The target was a DUF1653 domain-containing protein from Acetobacteraceae: MSEQTSQNATNEQTEHPRPGLYRHYKGGLYTVICVGQHSETEEWLVTYRSEALGSYWVRPLSMWQQSVNGVPRFAYIGEDEQKNRGV

The starting binder was a nanobody, numbered sequentially along its chain: QVQLVESGGGSVQAGGSLRLSCAASGVTVSTYDMGWFRQAPGKQREFVAAIIRLGGSTYYADSVKGRFTITRDNAKNTMYLQMDSLKPEDTAVYYCNAVLVTSGEDAISYWGQGTQVTVSS

The two are predicted to dock like this:
Amino acid sequence: MSEQTSQNATNEQTEHPRPGLYRHYKGGLYTVICVGQHSETEEWLVTYRSEALGSYWVRPLSMWQQSVNGVPRFAYIGEDEQKNRGV
Amino acid sequence: QVQLVESGGGSVQAGGSLRLSCAASGVTVSTYDMGWFRQAPGKQREFVAAIIRLGGSTYYADSVKGRFTITRDNAKNTMYLQMDSLKPEDTAVYYCNAVLVTSGEDAISYWGQGTQVTVSS
């Protein structure tokens, strides 16, 4: 009875935001780290870092994927620079 | 209170160079994500280049990559856009942009008044 539920949870992985740098429609820059589930609600959450603040934030996947008047709320712009690897 | 003043625009023949400046007051360029956008007549404003506050990483639109260089001078509180190998398609009003991020989503964007760049063939 529970086998179909586990398969449905994994099928949505390909639509998750790719890790990397994004521009918010208000102009801020943010880096997606990973996507996880809220432990109580099971809602998918995007974990990201503010480039300006250096702090980490979480928001629902559905709100990450929104568009505002046809413009993506967060638009992918690239991978992070390789120079900061290993520090 | 906050002012961003672009300068260095003008007319140049294709293949030439220009250097745009964005002098900031009321903000410190090292504490903001700084960027350049441009808008040609009848088109939407488009991204040109950005320099990220943390780490100083730079990003460029594909159409300008290898020809334009964004830098900042914290001592002069000024951001620059060096534009080399200019093409007629680079003709636009160029806008300086500073973004003050206040939370994990909220931000205030400040914009300059723009400086005209015209590239003649």
């Amino acid at each position: 009875m529970s086998e179909q539920t586990s398969q449905n949870a994994t099928n949505e992985q390909t639509e998750h935001p790719r890790p990397g740098l994004y521009r918010h429609y208000k102009g801020g820059l943010y880096t997606v780290i990973c996507v996880g589930q809220h432990s109580e609600t099971e809602e998918w959450l995007v974990t990201y870092r503010s480039e300006a603040l250096g702090s980490y934030w979480v928001r629902p996947l559905s709100m990450w994927q929104q568009s505002v008047n046809g413009v993506p709320r967060f638009a992918y712009i690239g991978e992070d620079e390789q120079k900061n690897r290993g520090v | 209170q906050v002012q961003l003043v672009e300068s260095g625009g003008g007319s140049v023949q294709a293949g030439g160079s220009l250097r745009l400046s964005c002098a900031a007051s009321g903000v410190t360029v090292s504490t903001y994500d700084m960027g350049w956008f441009r808008q040609a007549p009848g088109k939407q404003r488009e991204f040109v280049a950005a320099i990220i506050r943390l780490g100083g990483s730079t990003y460029y639109a594909d159409s300008v990559k290898g020809r334009f260089t964004i830098t900042r001078d914290n001592a002069k509180n000024t951001m620059y856009l060096q534009m080399d190998s200019l093409k007629p398609e680079d003709t636009a009003v160029y806008y300086c942009n500073a973004v003050l991020v206040t939370s994990g989503e909220d931000a205030i964007s400040y914009w300059g008044q723009g400086t005209q760049v015209t590239v003649s063939s």

Nothing was measured in a lab; every structure and every effect was a computer prediction.

With I52L/S109T, the nanobody was predicted to bind the target more readily, and this variant became the working design. In CDR2, L52 rested against target E51 as the isoleucine had, while in CDR3, T109 kept the serine's hydrogen bond to the backbone of target K26. Binder G104 also gained a backbone hydrogen bond to target Y30. These conservative substitutions may have refined the fit of the loops, though neither could be credited alone.

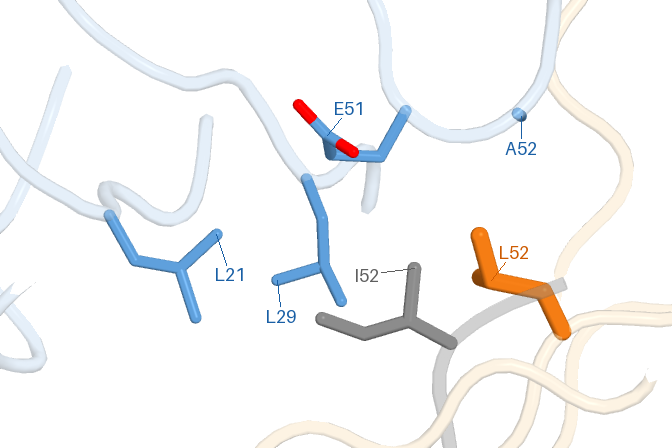
I52L is shown with the old side chain in gray, the new one in orange, and target L21, L29, E51 and A52 in blue. Here and below, any dashes link polar atoms that lie close in one sampled model; the discussion ignores those that don't recur across predictions.

The prediction for Y32V, in CDR1, was probably a worse binder, so the tyrosine stayed. Neither side chain made steady contact with the target. Elsewhere, however, binder Y59 lost its hydrogen bond and packing with target E51 and picked up target D80, which suggested that Y32 helped position the binding loops indirectly.

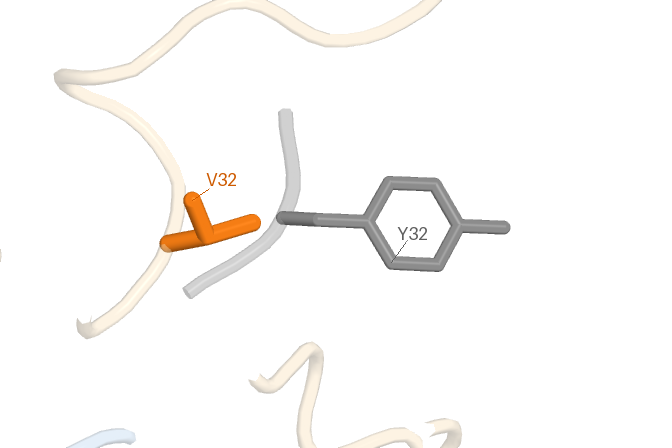
Y32V is shown with no target residue close enough to draw.

D33T, also in CDR1, was evaluated next. This binder was predicted to bind more weakly than the working design and was dropped. Aspartate and threonine both only grazed target A52, so the contacts did not explain the loss.

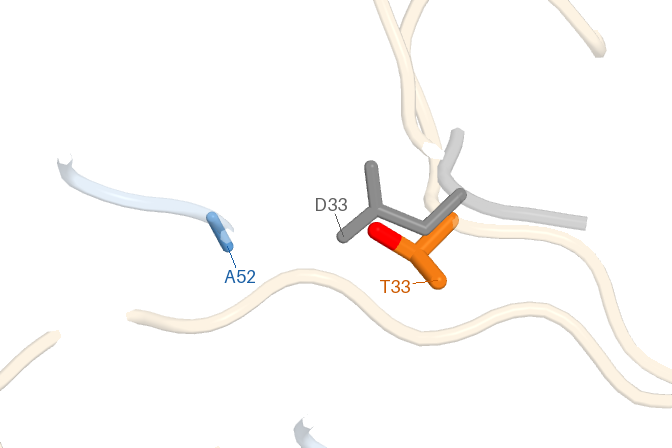
D33T is shown beside target A52.

Carrying T58N/A107N, the binder was expected to bind less readily, and the pair was set aside. Position 58 in CDR2 went from brushing target E81 to brushing Q82 and N84. In CDR3, A107 had leaned on target K26; asparagine added packing on target H24 and hydrogen bonds to Y30 and the G28 backbone. Binder E105 and T109 gained packing too. But the salt bridges from binder E105 and D106 to target R59 and K26 disappeared, along with binder G104's bond to target Y30. The new contacts may not have repaid those losses.

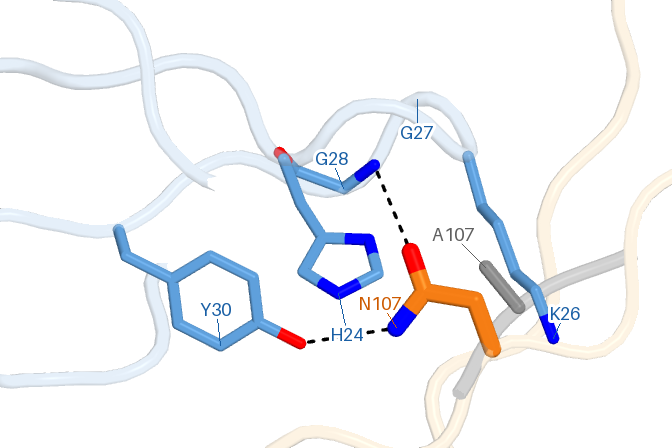
A107N is shown among target H24, K26, G27, G28 and Y30.

N97E/E105H, both in CDR3, was modelled as probably a neutral change and was not kept. Binder E97 turned a faint contact with target R23 into a salt bridge. Meanwhile, H105 gave up the glutamate's backbone hydrogen bonds and its salt bridges to target R59 and R73, nestling among target H24, Y30, Y48 and W57 and hydrogen bonding to Y48. This aromatic, positively charged pocket might accept either a ring or an acid, or one substitution might have offset the other.

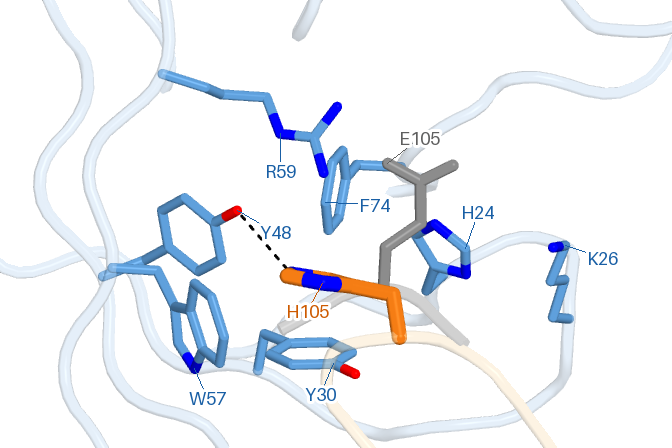
E105H is shown with target H24, Y30, Y48, W57 and R59.

When R53W/G104P was evaluated, it was predicted to bind more weakly than the working design, which stood. In CDR2, R53 had skimmed target A52, and tryptophan found no steady partner. In CDR3, P104 packed against target L53 and W57 and kept the backbone hydrogen bond to Y30, but lost the one to Y48. Binder E105 also stopped packing on target H24. Proline's rigid backbone, which lacks an amide hydrogen, could have contributed, as could the loss of the arginine.

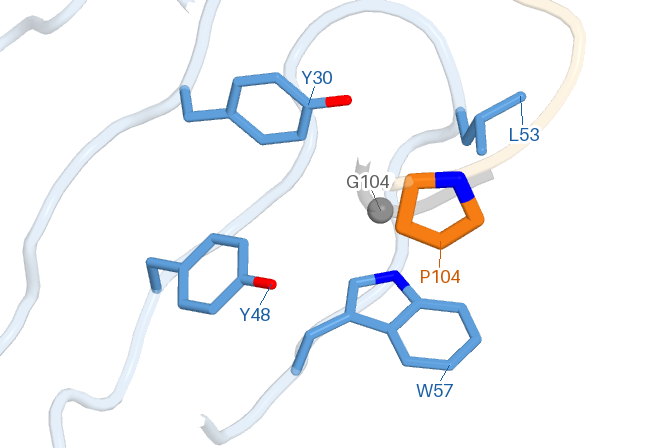
G104P is shown with target Y30, Y48, L53 and W57.

With D33I/N97W, the binder was predicted to bind far less readily, and both substitutions were discarded. The original residues had only light contact with target A52 and R23, respectively, yet the variant could not be placed confidently on the target. Small polar side chains may have suited these spots better than greasy or bulky ones.

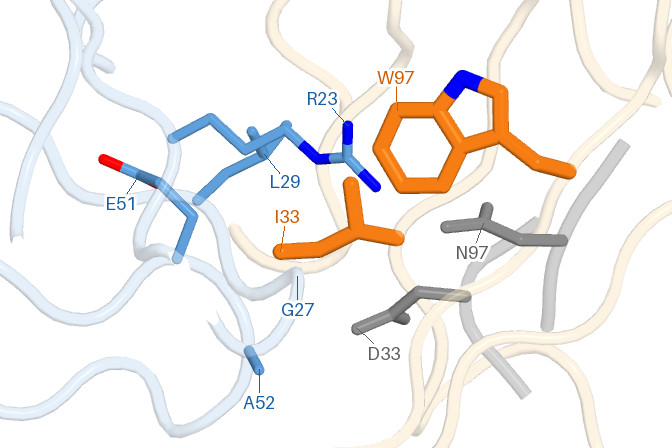
D33I and N97W are shown with target R23, G27, L29, E51 and A52.

V101I/G104N, in CDR3, was computed to be probably a better binder and became the working design. Binder I101 covered target A52 and L53 as valine had, with one more carbon. Where glycine had bonded to target Y30 and Y48 through its backbone, N104 hydrogen bonded to target Y48 and W57 and lay against the tryptophan. Binder K65 and E105 also gained packing on target E81 and F74, respectively. A small amide plausibly suited the polar groups on those aromatic rings, although the isoleucine may have shared in the gain.

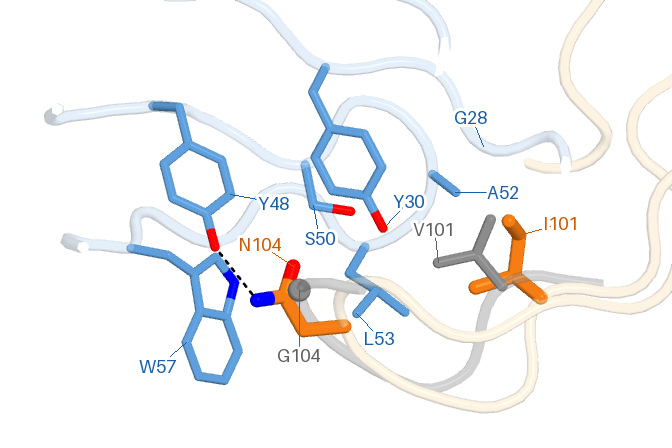
G104N and V101I are shown with target Y30, Y48, A52, L53 and W57.

Y59E/D106G was evaluated and predicted to bind far more weakly than the working design, so it went no further. In CDR2, Y59 had packed against target L21, L29, E51 and Q82 and hydrogen bonded to E51. In CDR3, D106 had formed a salt bridge with target K26. No reliable binding arrangement emerged, perhaps because the variant removed both anchors and introduced a negative charge near target E51.

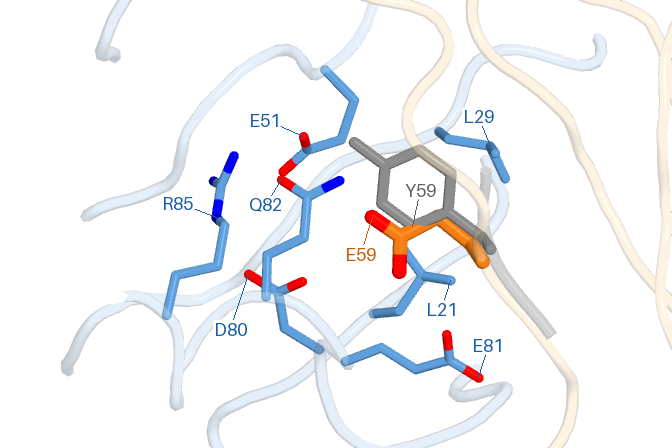
Y59E is shown with target L21, L29, E51 and Q82 among its neighbors.

Given L52Q/N104Y, the binder was expected to engage the target far less readily, and neither substitution was kept. Leucine's packing on target E51 dwindled to glutamine's glancing contact with E51 and A52. Binder Y104 still met target W57 but lacked both of the asparagine's hydrogen bonds. Next door, E105 lost its backbone bond to target Y30 and its packing on F74, although framework F47 gained contact with target R23. The larger ring may have displaced CDR3 while glutamine loosened CDR2.

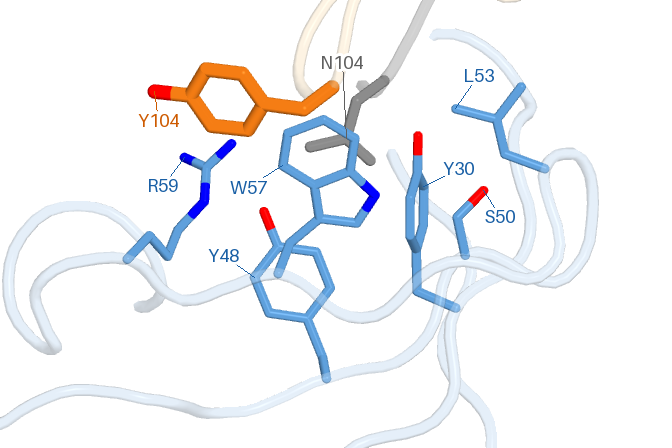
N104Y is shown with target Y30, Y48, S50, L53, W57 and R59.

On its own, L52F was probably a worse binder according to the prediction, so leucine remained. Phenylalanine kept the contact with target E51 and reached L29 and A52 as well. The added contacts did not account for the decline, though a rigid ring may have fitted less comfortably than leucine.

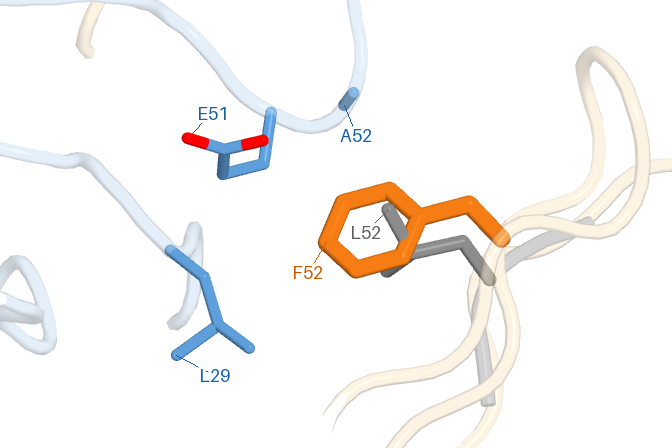
L52F is shown beside target L29, E51 and A52.

Evaluation of N97W/I108W, in CDR3, gave a binder predicted to bind far more weakly than the working design, and it was dropped. Binder N97 had just reached target R23, and I108 had no steady target contact. The variant had no dependable placement to inspect. Both variants containing N97W had now fared badly, hinting at limited room there, but each carried a second substitution.

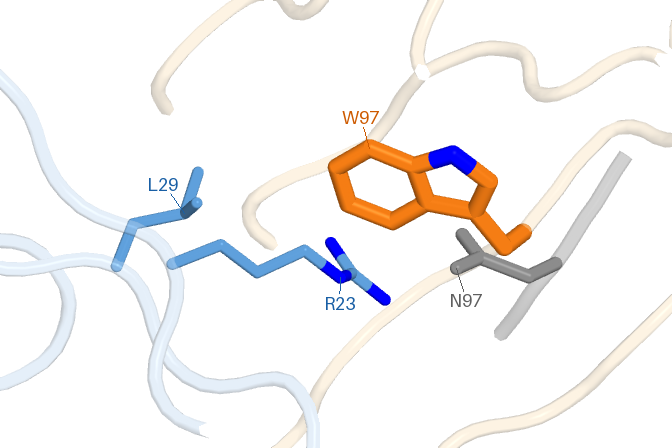
N97W is shown near target R23 and L29.

With N104F/A107W, the binder was modelled as binding far less readily, leaving the working design unchanged. Phenylalanine could not supply the asparagine's side-chain hydrogen bonds to target Y48 and W57, and tryptophan put a double ring where alanine had fitted against target K26. Crowding and lost bonds were plausible causes, but the complex was too uncertain to confirm either.

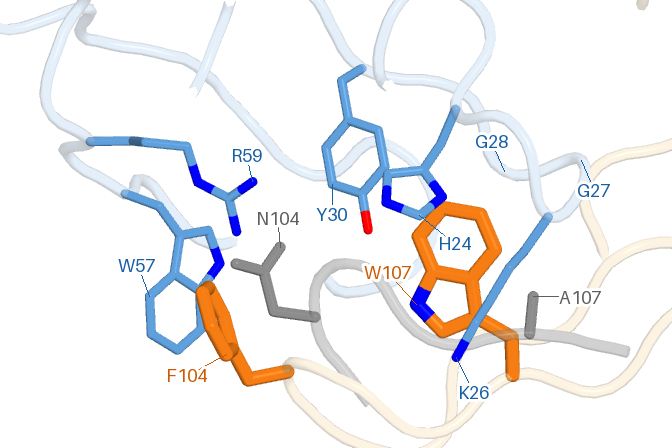
N104F and A107W are shown with target H24, K26, Y30, W57 and R59.

The forecast for T58N/A107I was probably a much worse binder, and it was not adopted. Binder T58 had lightly touched target Q82, while A107 sat against target K26. The variant's position on the target was unresolved. T58N had done less harm alongside A107N, which cast some suspicion on the branched isoleucine, although the working design had changed in between.

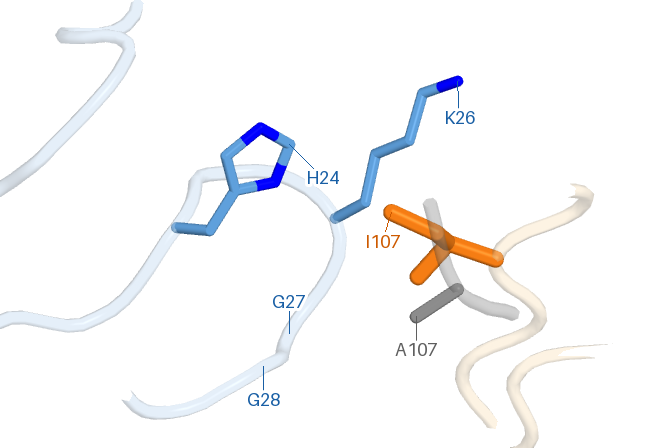
A107I, laid onto the earlier design's pose, is shown with target H24, K26, G27 and G28.

T58M/A107S was evaluated next; it was predicted to bind more weakly than the working design and was left behind. Binder M58 made a backbone hydrogen bond to target Q82, and S107 replaced alanine's packing on target K26 with a bond to its backbone. Binder D62 and K65 gained contacts with target G78 and E79, while binder E105 gained packing on target Y30 but lost its backbone bond to H24. Extra hydrogen bonds need not help, since polar groups must shed water to form them.

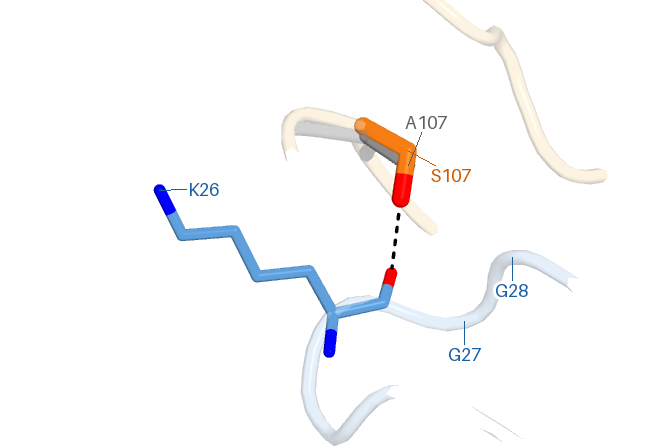
A107S is shown beside target K26, G27 and G28.

With T102I, in CDR3, the binder was predicted to bind the target more readily, making this the new working design. Neither threonine nor isoleucine contacted the target steadily, so the contacts offered no explanation. An effect on the loop's own shape was one possibility.

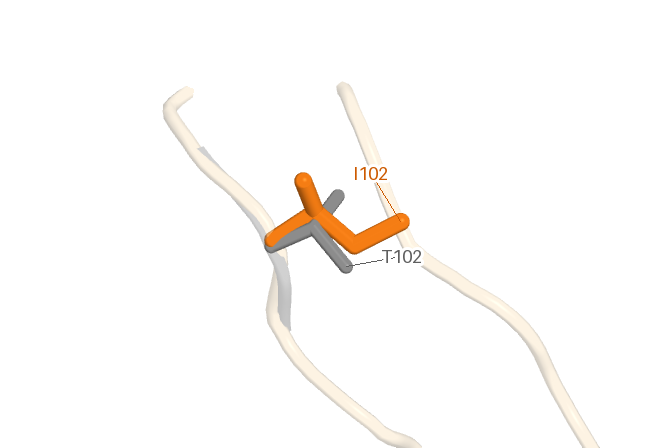
T102I is shown with no target residue near enough to include.

Y59M/A107R came out in the prediction as probably a much worse binder and was discarded. Binder Y59 had lain against target L21, L29 and E51, hydrogen bonding to the last, and methionine offered neither its ring nor its hydroxyl. Arginine brought a long, positive side chain to where alanine had met the likewise positive target K26. Either could have hurt, and no trustworthy complex emerged to separate them.

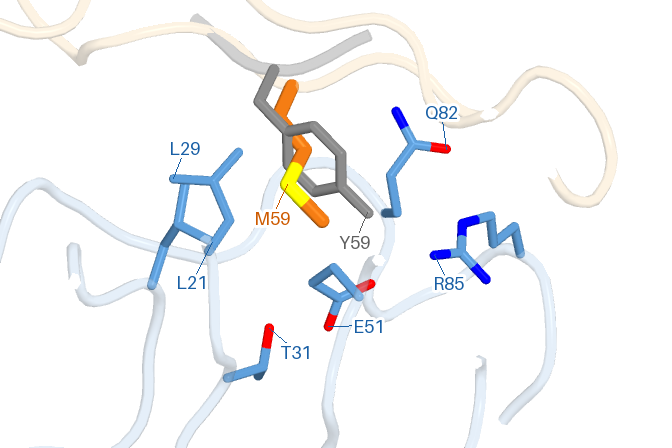
Y59M is shown with target L21, L29, T31, E51, Q82 and R85.

The best design overall carried I52L/V101I/T102I/G104N/S109T. It was predicted to be a far better binder than the starting nanobody, with moderate confidence in its modelled interface.

Its sequence was: QVQLVESGGGSVQAGGSLRLSCAASGVTVSTYDMGWFRQAPGKQREFVAAILRLGGSTYYADSVKGRFTITRDNAKNTMYLQMDSLKPEDTAVYYCNAVLIISNEDAITYWGQGTQVTVSS

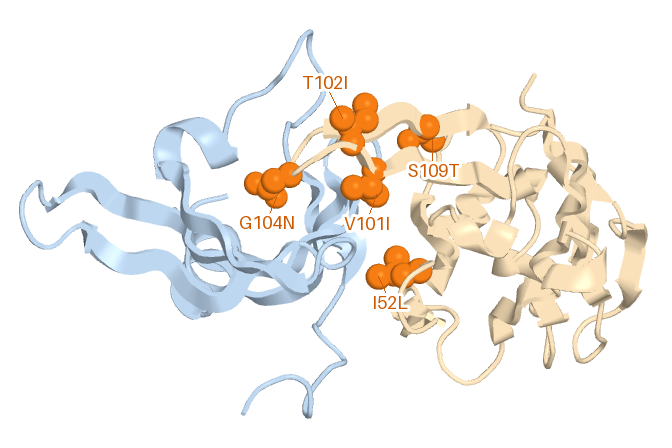
The final complex is shown with the target in pale blue, the binder in pale orange, and side chains that differ from the start as orange spheres.

The predictions favored a binder whose CDR3 carried most of the interface. That meant aliphatic side chains at 99 and 101 against target G27, A52 and L53, and a small amide at 104 to hydrogen bond with target Y48 and W57. Acids at binder 105 and 106 paired with target R59 and K26, though histidine at 105 was tolerated alongside N97E. Alanine at 107 and a small hydroxyl side chain at 109 completed the hold on target K26. Isoleucine was preferred to threonine at binder 102, the only improvement traced to a single substitution.

Outside CDR3, the favored binder had leucine at 52 against target E51 and tyrosine at 59 across target L21, L29 and E51. Framework F37, F47 and K65 met target R23, I77 and E81, respectively. Binder Y32 and D33 were best left alone despite having little or no target contact.

The predictions disfavored phenylalanine at binder 52. Less certainly, because these changes came in pairs, they also disfavored proline or aromatic rings at 104, tryptophan at 97, replacing Y59 or D106, and every larger residue tried at 107. On the whole, they rewarded modest substitutions that preserved the existing anchors more than changes that simply added contacts.